Our target is the mannose-6-phosphate isomerase type II C-terminal domain-containing protein from an unclassified Pseudomonas.

Target sequence: MANEFFHAASTAPQGLCQHTWGTSLALEESPRHCLVKVTIAPGQGLPAHYHQHRSKRLLVLSGILHVDIDGQVHRLRAGEGLGVALEQVHAMNNPSVAPVQFYEIQSGDYFGAEDVTFV

Starting minibinder: VSESVLLELLWFIIEEIVRIPLTNSRRTNTTTRTTGTTITAIIEIIIKLLFKIVIKIIKKRRKKKKRR

Computed backbone of the complex, before any changes:
């Protein structure tokens, strides 16, 4: 089965991917940098994972994003963000009743779904 | 100026731009309404353009390195 968290079959031609937890939309793509808009549905999230070929910067647009890094939960409100380094384990959750939207700026040399390691 | 510094500046600028509608929303306290949505759409266009500009700068720096 294809990895439904980061590589989903999508019928949208503009780079929109629909997942069980929400959506991701690639707003701009380049060989080494990618700007993605992510929405996590209420009560949903992404399990703990890390990447070997990309780092991320997260910036919350609306809602509250819970990011678990190194056993510490960061509760990011709109206008707040944090960075995720290469090989840094992180999980992202939305425990509230409203969707959360945030930007991801991904930097690296490979953005395929294979570059995900779950823990 | 390194690529990591350019990206850090981009993140800082985007953070400041995203905070514009939050300042307006906090002023009224009773309205977290659709006006924020319209402003957010305009801000997203600006952020996309800013991202393209920074990527062009990074591309030019890579081409210059290759020509050495």
């Amino acid at each position: 089965m294809a990895n439904e968290f980061f590589h989903a079959a999508s019928t949208a031609p503009q780079g929109l991917c629909q997942h069980t937890w929400g959506t991701s939309l690639a707003l701009e793509e380049s060989p080494r940098h990618c700007l993605v808009k992510v929405t996590i549905a209420p009560g949903q999230g992404l399990p703990a994972h890390y990447h070997q070929h990309r780092s991320k910067r997260l910036l919350v647009l609306s809602g509250i994003l819970h990011v678990d890094i190194d056993g510490q939960v960061h509760r990011l409100r709109a206008g707040e963000g944090l960075g995720v380094a290469l090989e840094q384990v992180h999980a992202m959750n939305n425990p509230s009743v409203a969707p959360v939207q945030f930007y991801e700026i991904q930097s690296g040399d490979y953005f395929g779904a294979e570059d995900v390691t779950f823990v | 100026v390194s690529e990591s510094v350019l990206l850090e500046l981009l993140w800082f600028i985007i953070e400041e731009i995203v905070r514009i509608p939050l300042t307006n929303s906090r002023r009224t306290n009773t309205t977290t309404r659709t006006t924020g949505t319209t402003i957010t759409a305009i801000i997203e266009i600006i952020i996309k353009l800013l991202f393209k500009i920074v990527i062009k700068i990074i591309k030019k720096r890579r081409k210059k390195k290759k020509r050495r």

However plausible they look, the structures and binding effects here are all computed, not measured.

We begin with two binder mutations, V18→I and E44→K. V18, in the first helix, rests on the target's L59 and L61. E44, in the second, lies against target L27, forms a salt bridge with K37 and hydrogen-bonds to Y103. The mutant scores below the starting design, which we keep. No reliable pose emerges. A lysine facing K37 could turn attraction into repulsion, but this pair cannot tell us which mutation is responsible.

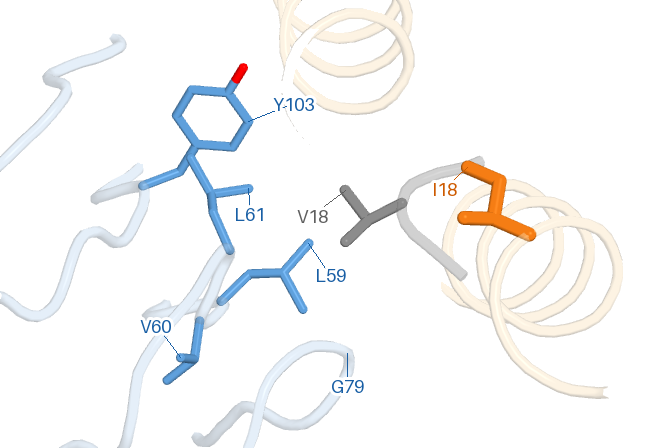
V18→I, overlaid on the earlier pose near target L59, L61 and G79, with the old side chain gray, the new one orange and target residues blue. In every panel, a dashed line is a polar contact in that particular model; a bond that most other predictions lack is treated as absent in the text.

Next come W11→F and L22→P, both in the first helix. The tryptophan lies against target R57 and I105, and the leucine touches A78. This mutant scores about level with the start, so neither mutation stays. F11 keeps both partners, while P22 makes no lasting contact. Perhaps a smaller aromatic ring suffices and the A78 contact matters little.

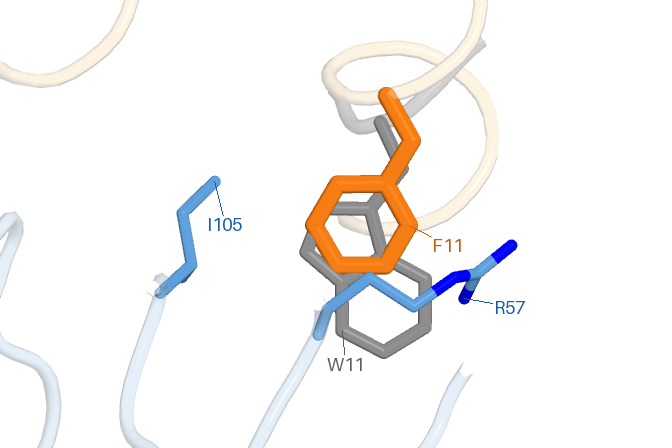
W11→F beside target R57 and I105.

Now take K48→R, in the second helix, where the lysine leans on target L27 and E28. It scores above the start and becomes the best design so far. The arginine keeps those contacts, adding a salt bridge to E28 and a hydrogen bond to the L27 backbone. Its broad guanidinium group probably lets it serve both at once. Elsewhere, binder R19 now meets target G79.

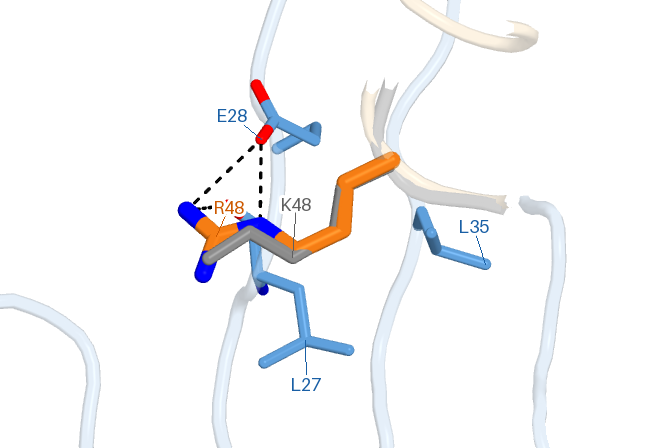
K48→R with target L27, E28 and L35.

One turn along, we try K52→R. This lysine lies against target E28 and forms a salt bridge with it. The score is essentially unchanged, and the lysine stays. Arginine makes the same contacts, so either positive side chain seems to serve. Binder W11 also loses touch with target L58 and L59, at no evident cost.

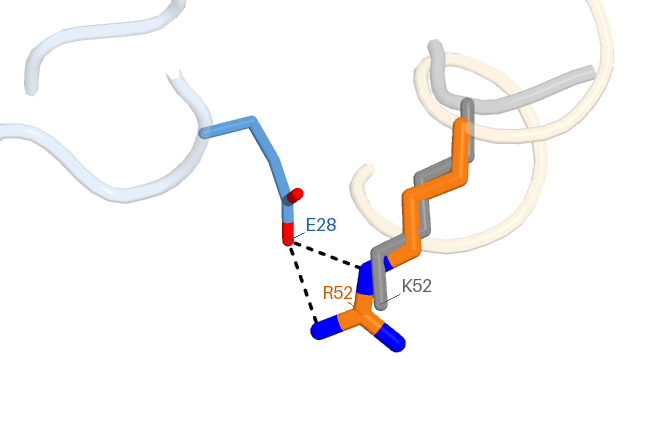
K52→R next to target E28.

Back in the first helix, we combine L7→I and E15→Q. L7 touches target H33, and E15 rests on L59. The pair scores above the best design so far, and both mutations are carried forward. I7 reaches R57 as well as H33, and Q15 remains on L59. Binder E3 now lies against H33 and L10 against I105, while W11 loses contact with L59 but hydrogen-bonds to the L58 backbone. The helix may be better seated, though we cannot credit either mutation alone.

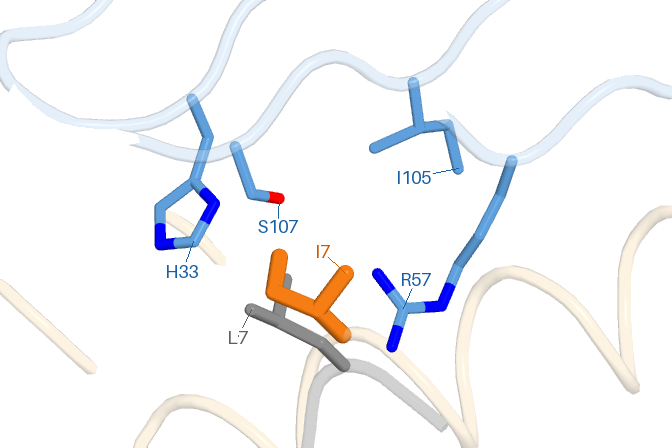
L7→I among target H33, R57, I105 and S107.

What about L10→M, at the leucine that touches target I105? The mutant scores much the same, so we keep leucine. Methionine also rests on I105, suggesting that either nonpolar chain can cover it. Far away, binder R62 loses contact with target R32.

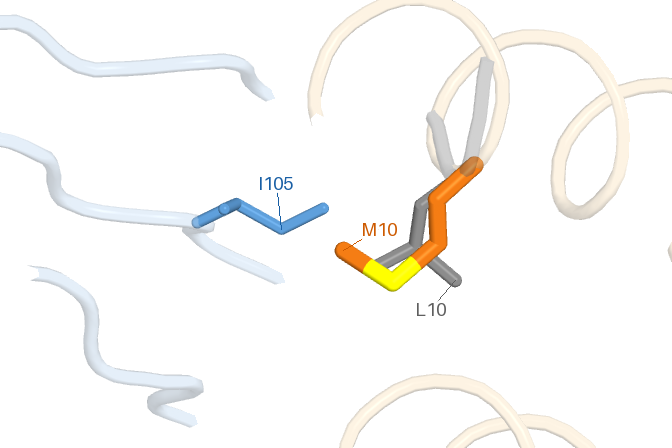
L10→M beside target I105.

With E3→V we move to the start of the first helix, where the glutamate lies against target H33 and hydrogen-bonds to it. This one scores far below the best design so far and has no dependable pose. Valine is short and its side chain cannot hydrogen-bond, which may explain the drop.

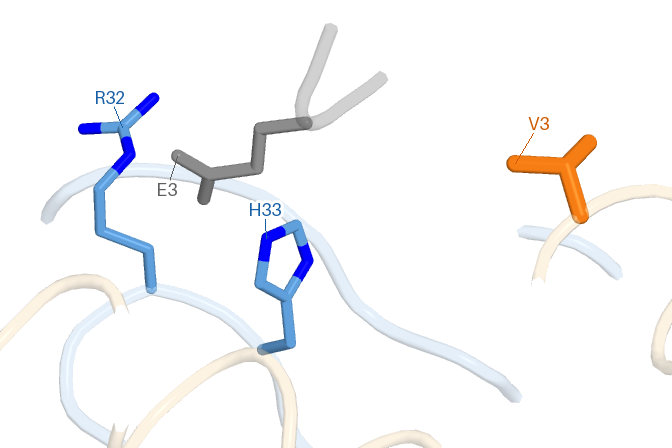
E3→V, overlaid on the earlier pose near target R32 and H33.

E3→F replaces that same partner of target H33 with an aromatic ring. Again the score falls far below, and the binder's placement is uncertain. A ring could in principle stack on histidine, but bulk apparently cannot substitute for the glutamate's polar interaction.

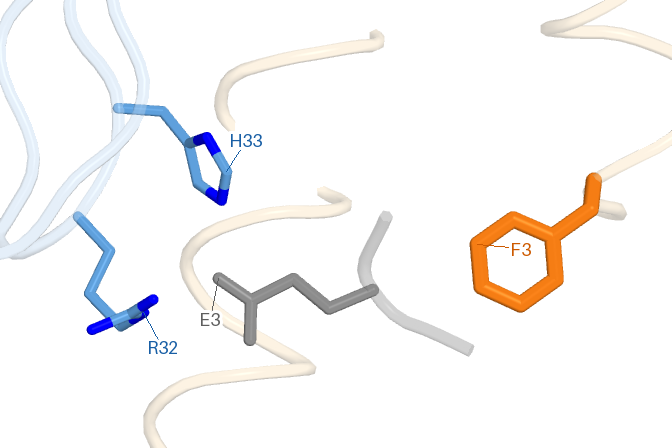
E3→F, overlaid on the earlier pose near target R32 and H33.

We return to the second helix for K52→F, at the lysine paired with target E28. The mutant scores far below the best design so far, with no convincing pose. Since arginine is tolerated here and phenylalanine is not, the positive charge is probably what counts.

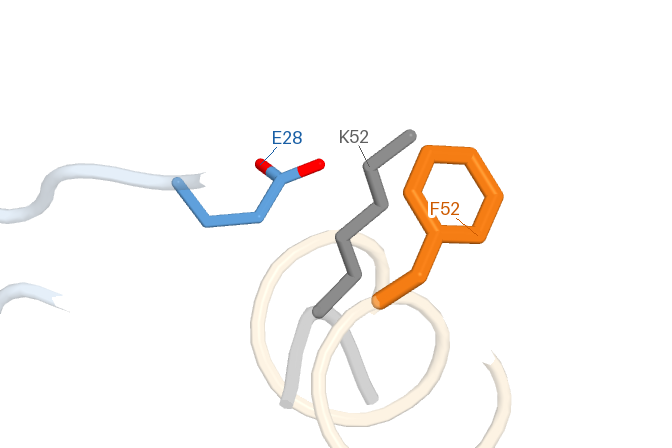
K52→F next to target E28.

In I55→N, the original isoleucine nestles against target S30 and H33. Asparagine scores far below it, and the prediction settles on no clear arrangement. Although both target residues are polar, the histidine's flat face may prefer a nonpolar cover. Asparagine also tends to weaken helices.

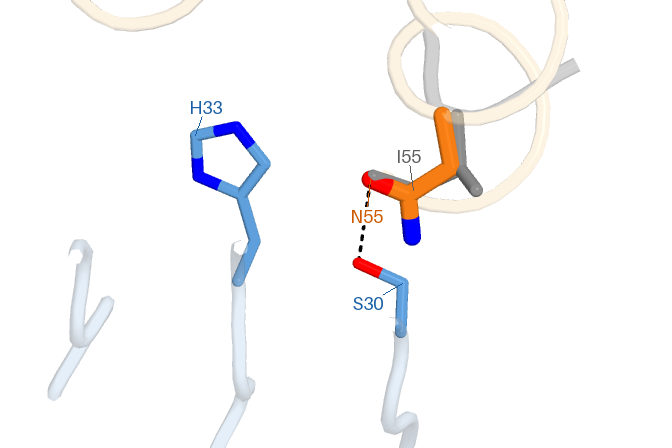
I55→N by target S30 and H33.

I14→V trims a side chain in the first helix that sits on target L59. The two versions score about equally, and isoleucine stays. Valine still reaches L59, so the missing carbon seems to contribute little.

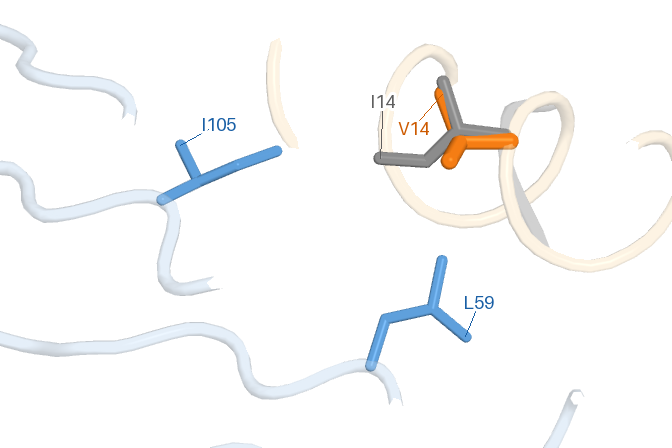
I14→V near target L59 and I105.

Here is E44→K on its own, replacing the glutamate that touches target L27, pairs with K37 and hydrogen-bonds to Y103. It scores far below the best design so far and yields no trustworthy pose. So the charge reversal is harmful by itself, presumably because it breaks the salt bridge and sets lysine against lysine. That could account for our first mutant, leaving the effect of V18→I unknown.

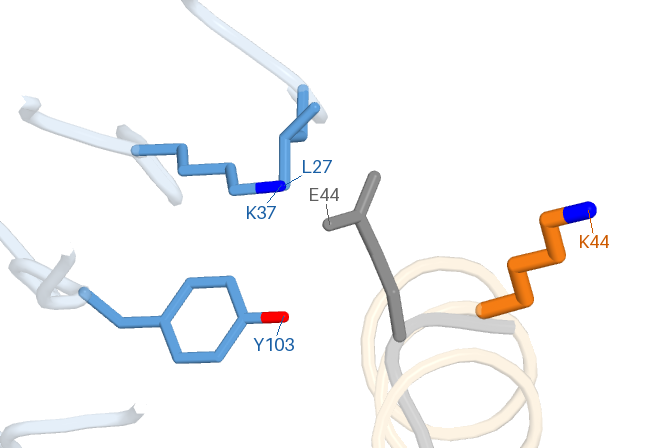
E44→K, overlaid on the earlier pose near target L27, K37 and Y103.

Consider I7→Y, where the isoleucine fits against target H33 and R57. Tyrosine scores far below. It holds on to H33 but loses R57, and the pose shifts. Binder E3 gives up its hydrogen bond and contact with H33, and L10 leaves I105. The ring is probably too large for this space and displaces the helix.

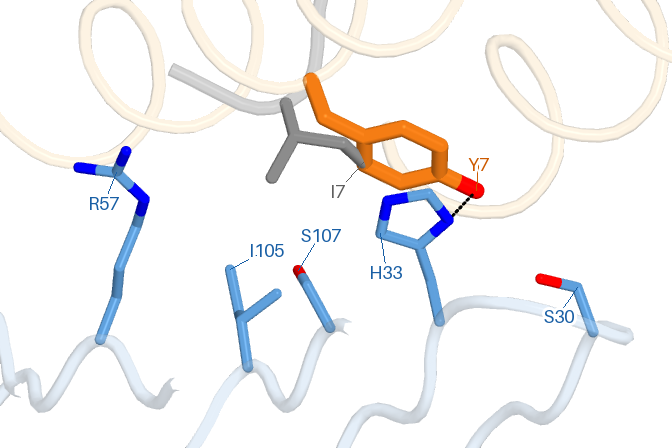
I7→Y among target S30, H33, R57 and I105.

E3→Q keeps the shape of the glutamate that hydrogen-bonds to target H33, but removes its charge. The mutant scores below the best design so far, though by less than the valine and phenylalanine versions. Glutamine only grazes R32 and H33. Taken together, these mutants suggest that polarity helps and that a negative charge best suits this histidine and arginine patch.

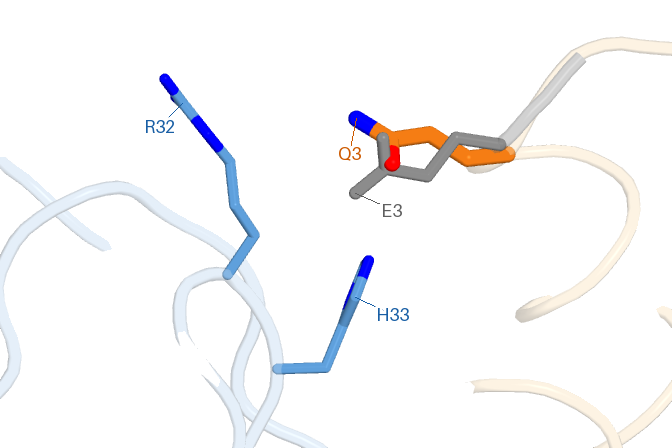
E3→Q near target R32 and H33.

Now F51→N, in the second helix, where the ring spreads across target E28, H33, C34 and L35. The result is a score far below the best design so far, and no well-defined pose. A small polar side chain likely leaves this broad surface uncovered.

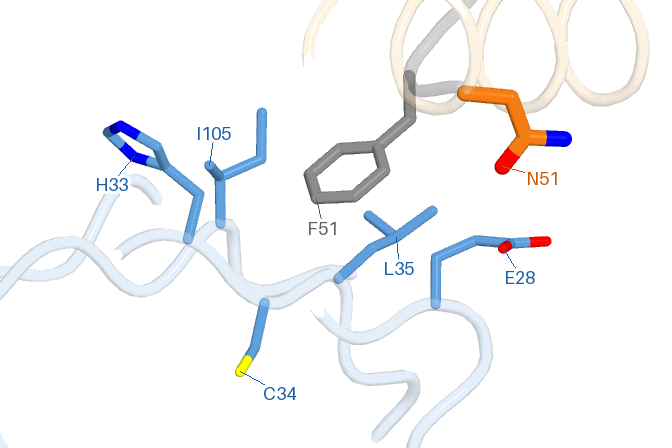
F51→N, overlaid on the earlier pose near target E28, H33, C34 and L35.

R48→Y changes the arginine that lies on target L27 and E28, bonding to the backbone of one and the carboxylate of the other. This mutant scores below the best design so far. Tyrosine retains only the packing against L27, while binder E3 no longer rests on H33, and V18 and T40 leave L61. Comparing lysine, arginine and tyrosine, the polar bonds seem to be what sets arginine apart.

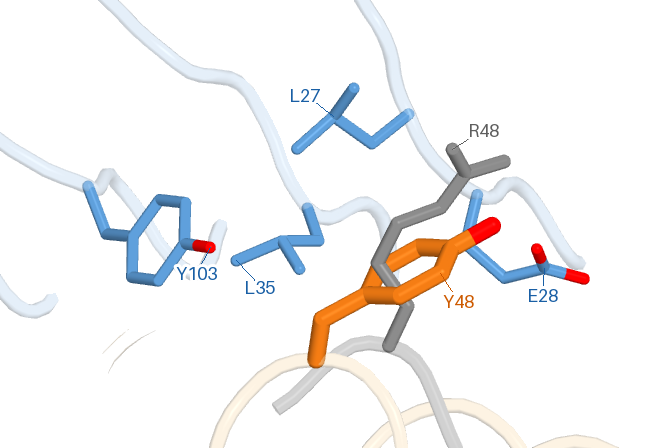
R48→Y with target L27, E28, L35 and Y103.

Further along that helix we reverse a charge with K59→E. The binder's K59 touches target P31 in the starting design, but by now has no consistent partner. Glutamate scores above lysine, giving us a new best design so far. It rests on P31, and binder I14 gains Y103, while T40 loses L61 and I47 loses L35. These contacts do not clearly explain the gain. A negative charge may be more comfortable near target R32, though no salt bridge appears.

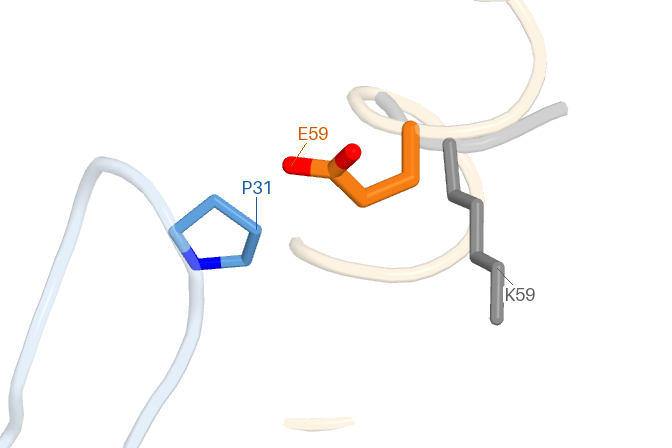
K59→E beside target P31.

We revisit W11→F, this time alone. The tryptophan now touches target R57, L58, G81, L82 and I105, and hydrogen-bonds to the L58 backbone. The score hardly moves, and we retain tryptophan. Phenylalanine keeps R57, L58 and I105 and picks up L59, but gives up G81, L82 and the hydrogen bond. Binder I7 also loses R57, and I14 loses L59. Aromatic packing apparently matters more here than that bond.

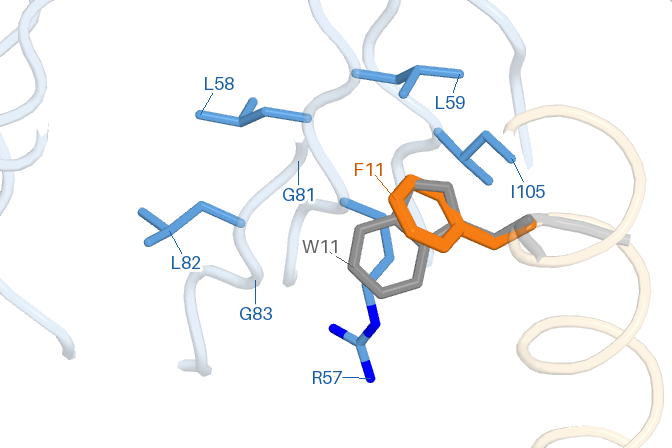
W11→F among target R57, L58, L59, G81, L82 and I105.

With I14→M, we replace an isoleucine that now touches target L59 and Y103. The mutant scores above the best design so far and is carried forward. Methionine keeps L59 and exchanges Y103 for I105. Binder V18 gains G79 and T40 regains L61, although Q15 loses a hydrogen bond to the G79 backbone. Valine makes no difference at this position, so the advantage may be the longer, flexible chain spanning L59 and I105.

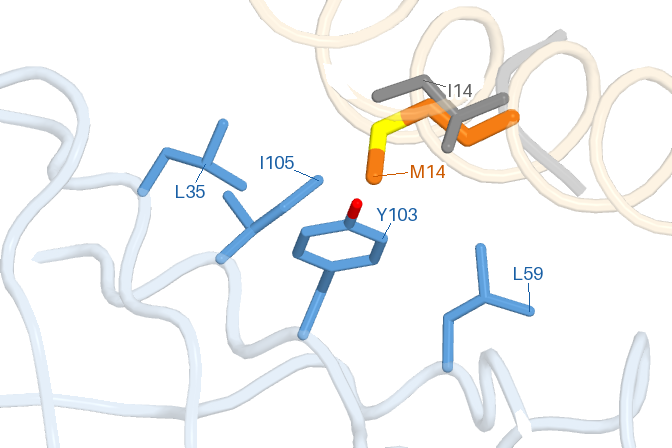
I14→M among target L35, L59, Y103 and I105.

That gives us the best design overall, carrying L7→I, I14→M, E15→Q, K48→R and K59→E. It scores far above the start, with a confidently predicted interface, although E59 makes no steady contact in this model.

Final minibinder: VSESVLIELLWFIMQEIVRIPLTNSRRTNTTTRTTGTTITAIIEIIIRLLFKIVIKIIEKRRKKKKRR

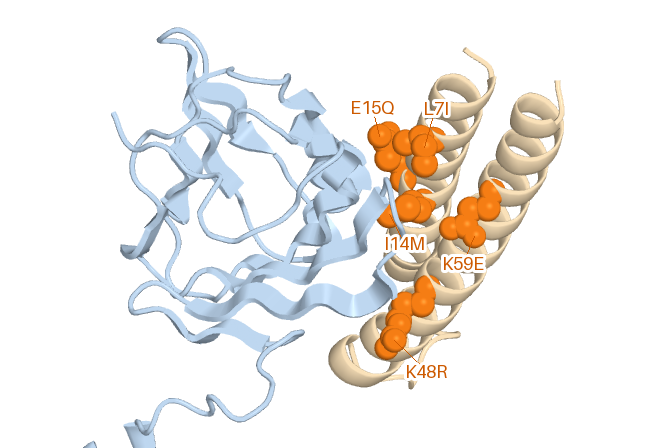
The whole final complex, with the target pale blue, the binder pale orange and side chains that differ from the start as orange spheres.

So what does this target want? The predictions favor two helices laying nonpolar side chains across its strands. On the first, they favor a compact aliphatic residue at binder position 7 against H33 and R57, an aromatic at 11, and methionine at 14 across L59 and I105. Position 10 accepts leucine or methionine. On the second, they favor phenylalanine at 51 over the patch around H33 and L35, and isoleucine at 55 against S30 and H33.

Around that packing, the predictions favor matched polar partners: glutamate at binder position 3 for target H33, glutamate at 44 for K37 and Y103, arginine at 48 for E28 and the L27 backbone, and lysine or arginine at 52 for E28. Glutamate is also preferred to lysine at 59, for less clear reasons. For predicted binding, the things to avoid are a positive charge at 44, loss of charge at 3, 48 or 52, a bulky ring at 7, and small polar residues at 51 or 55.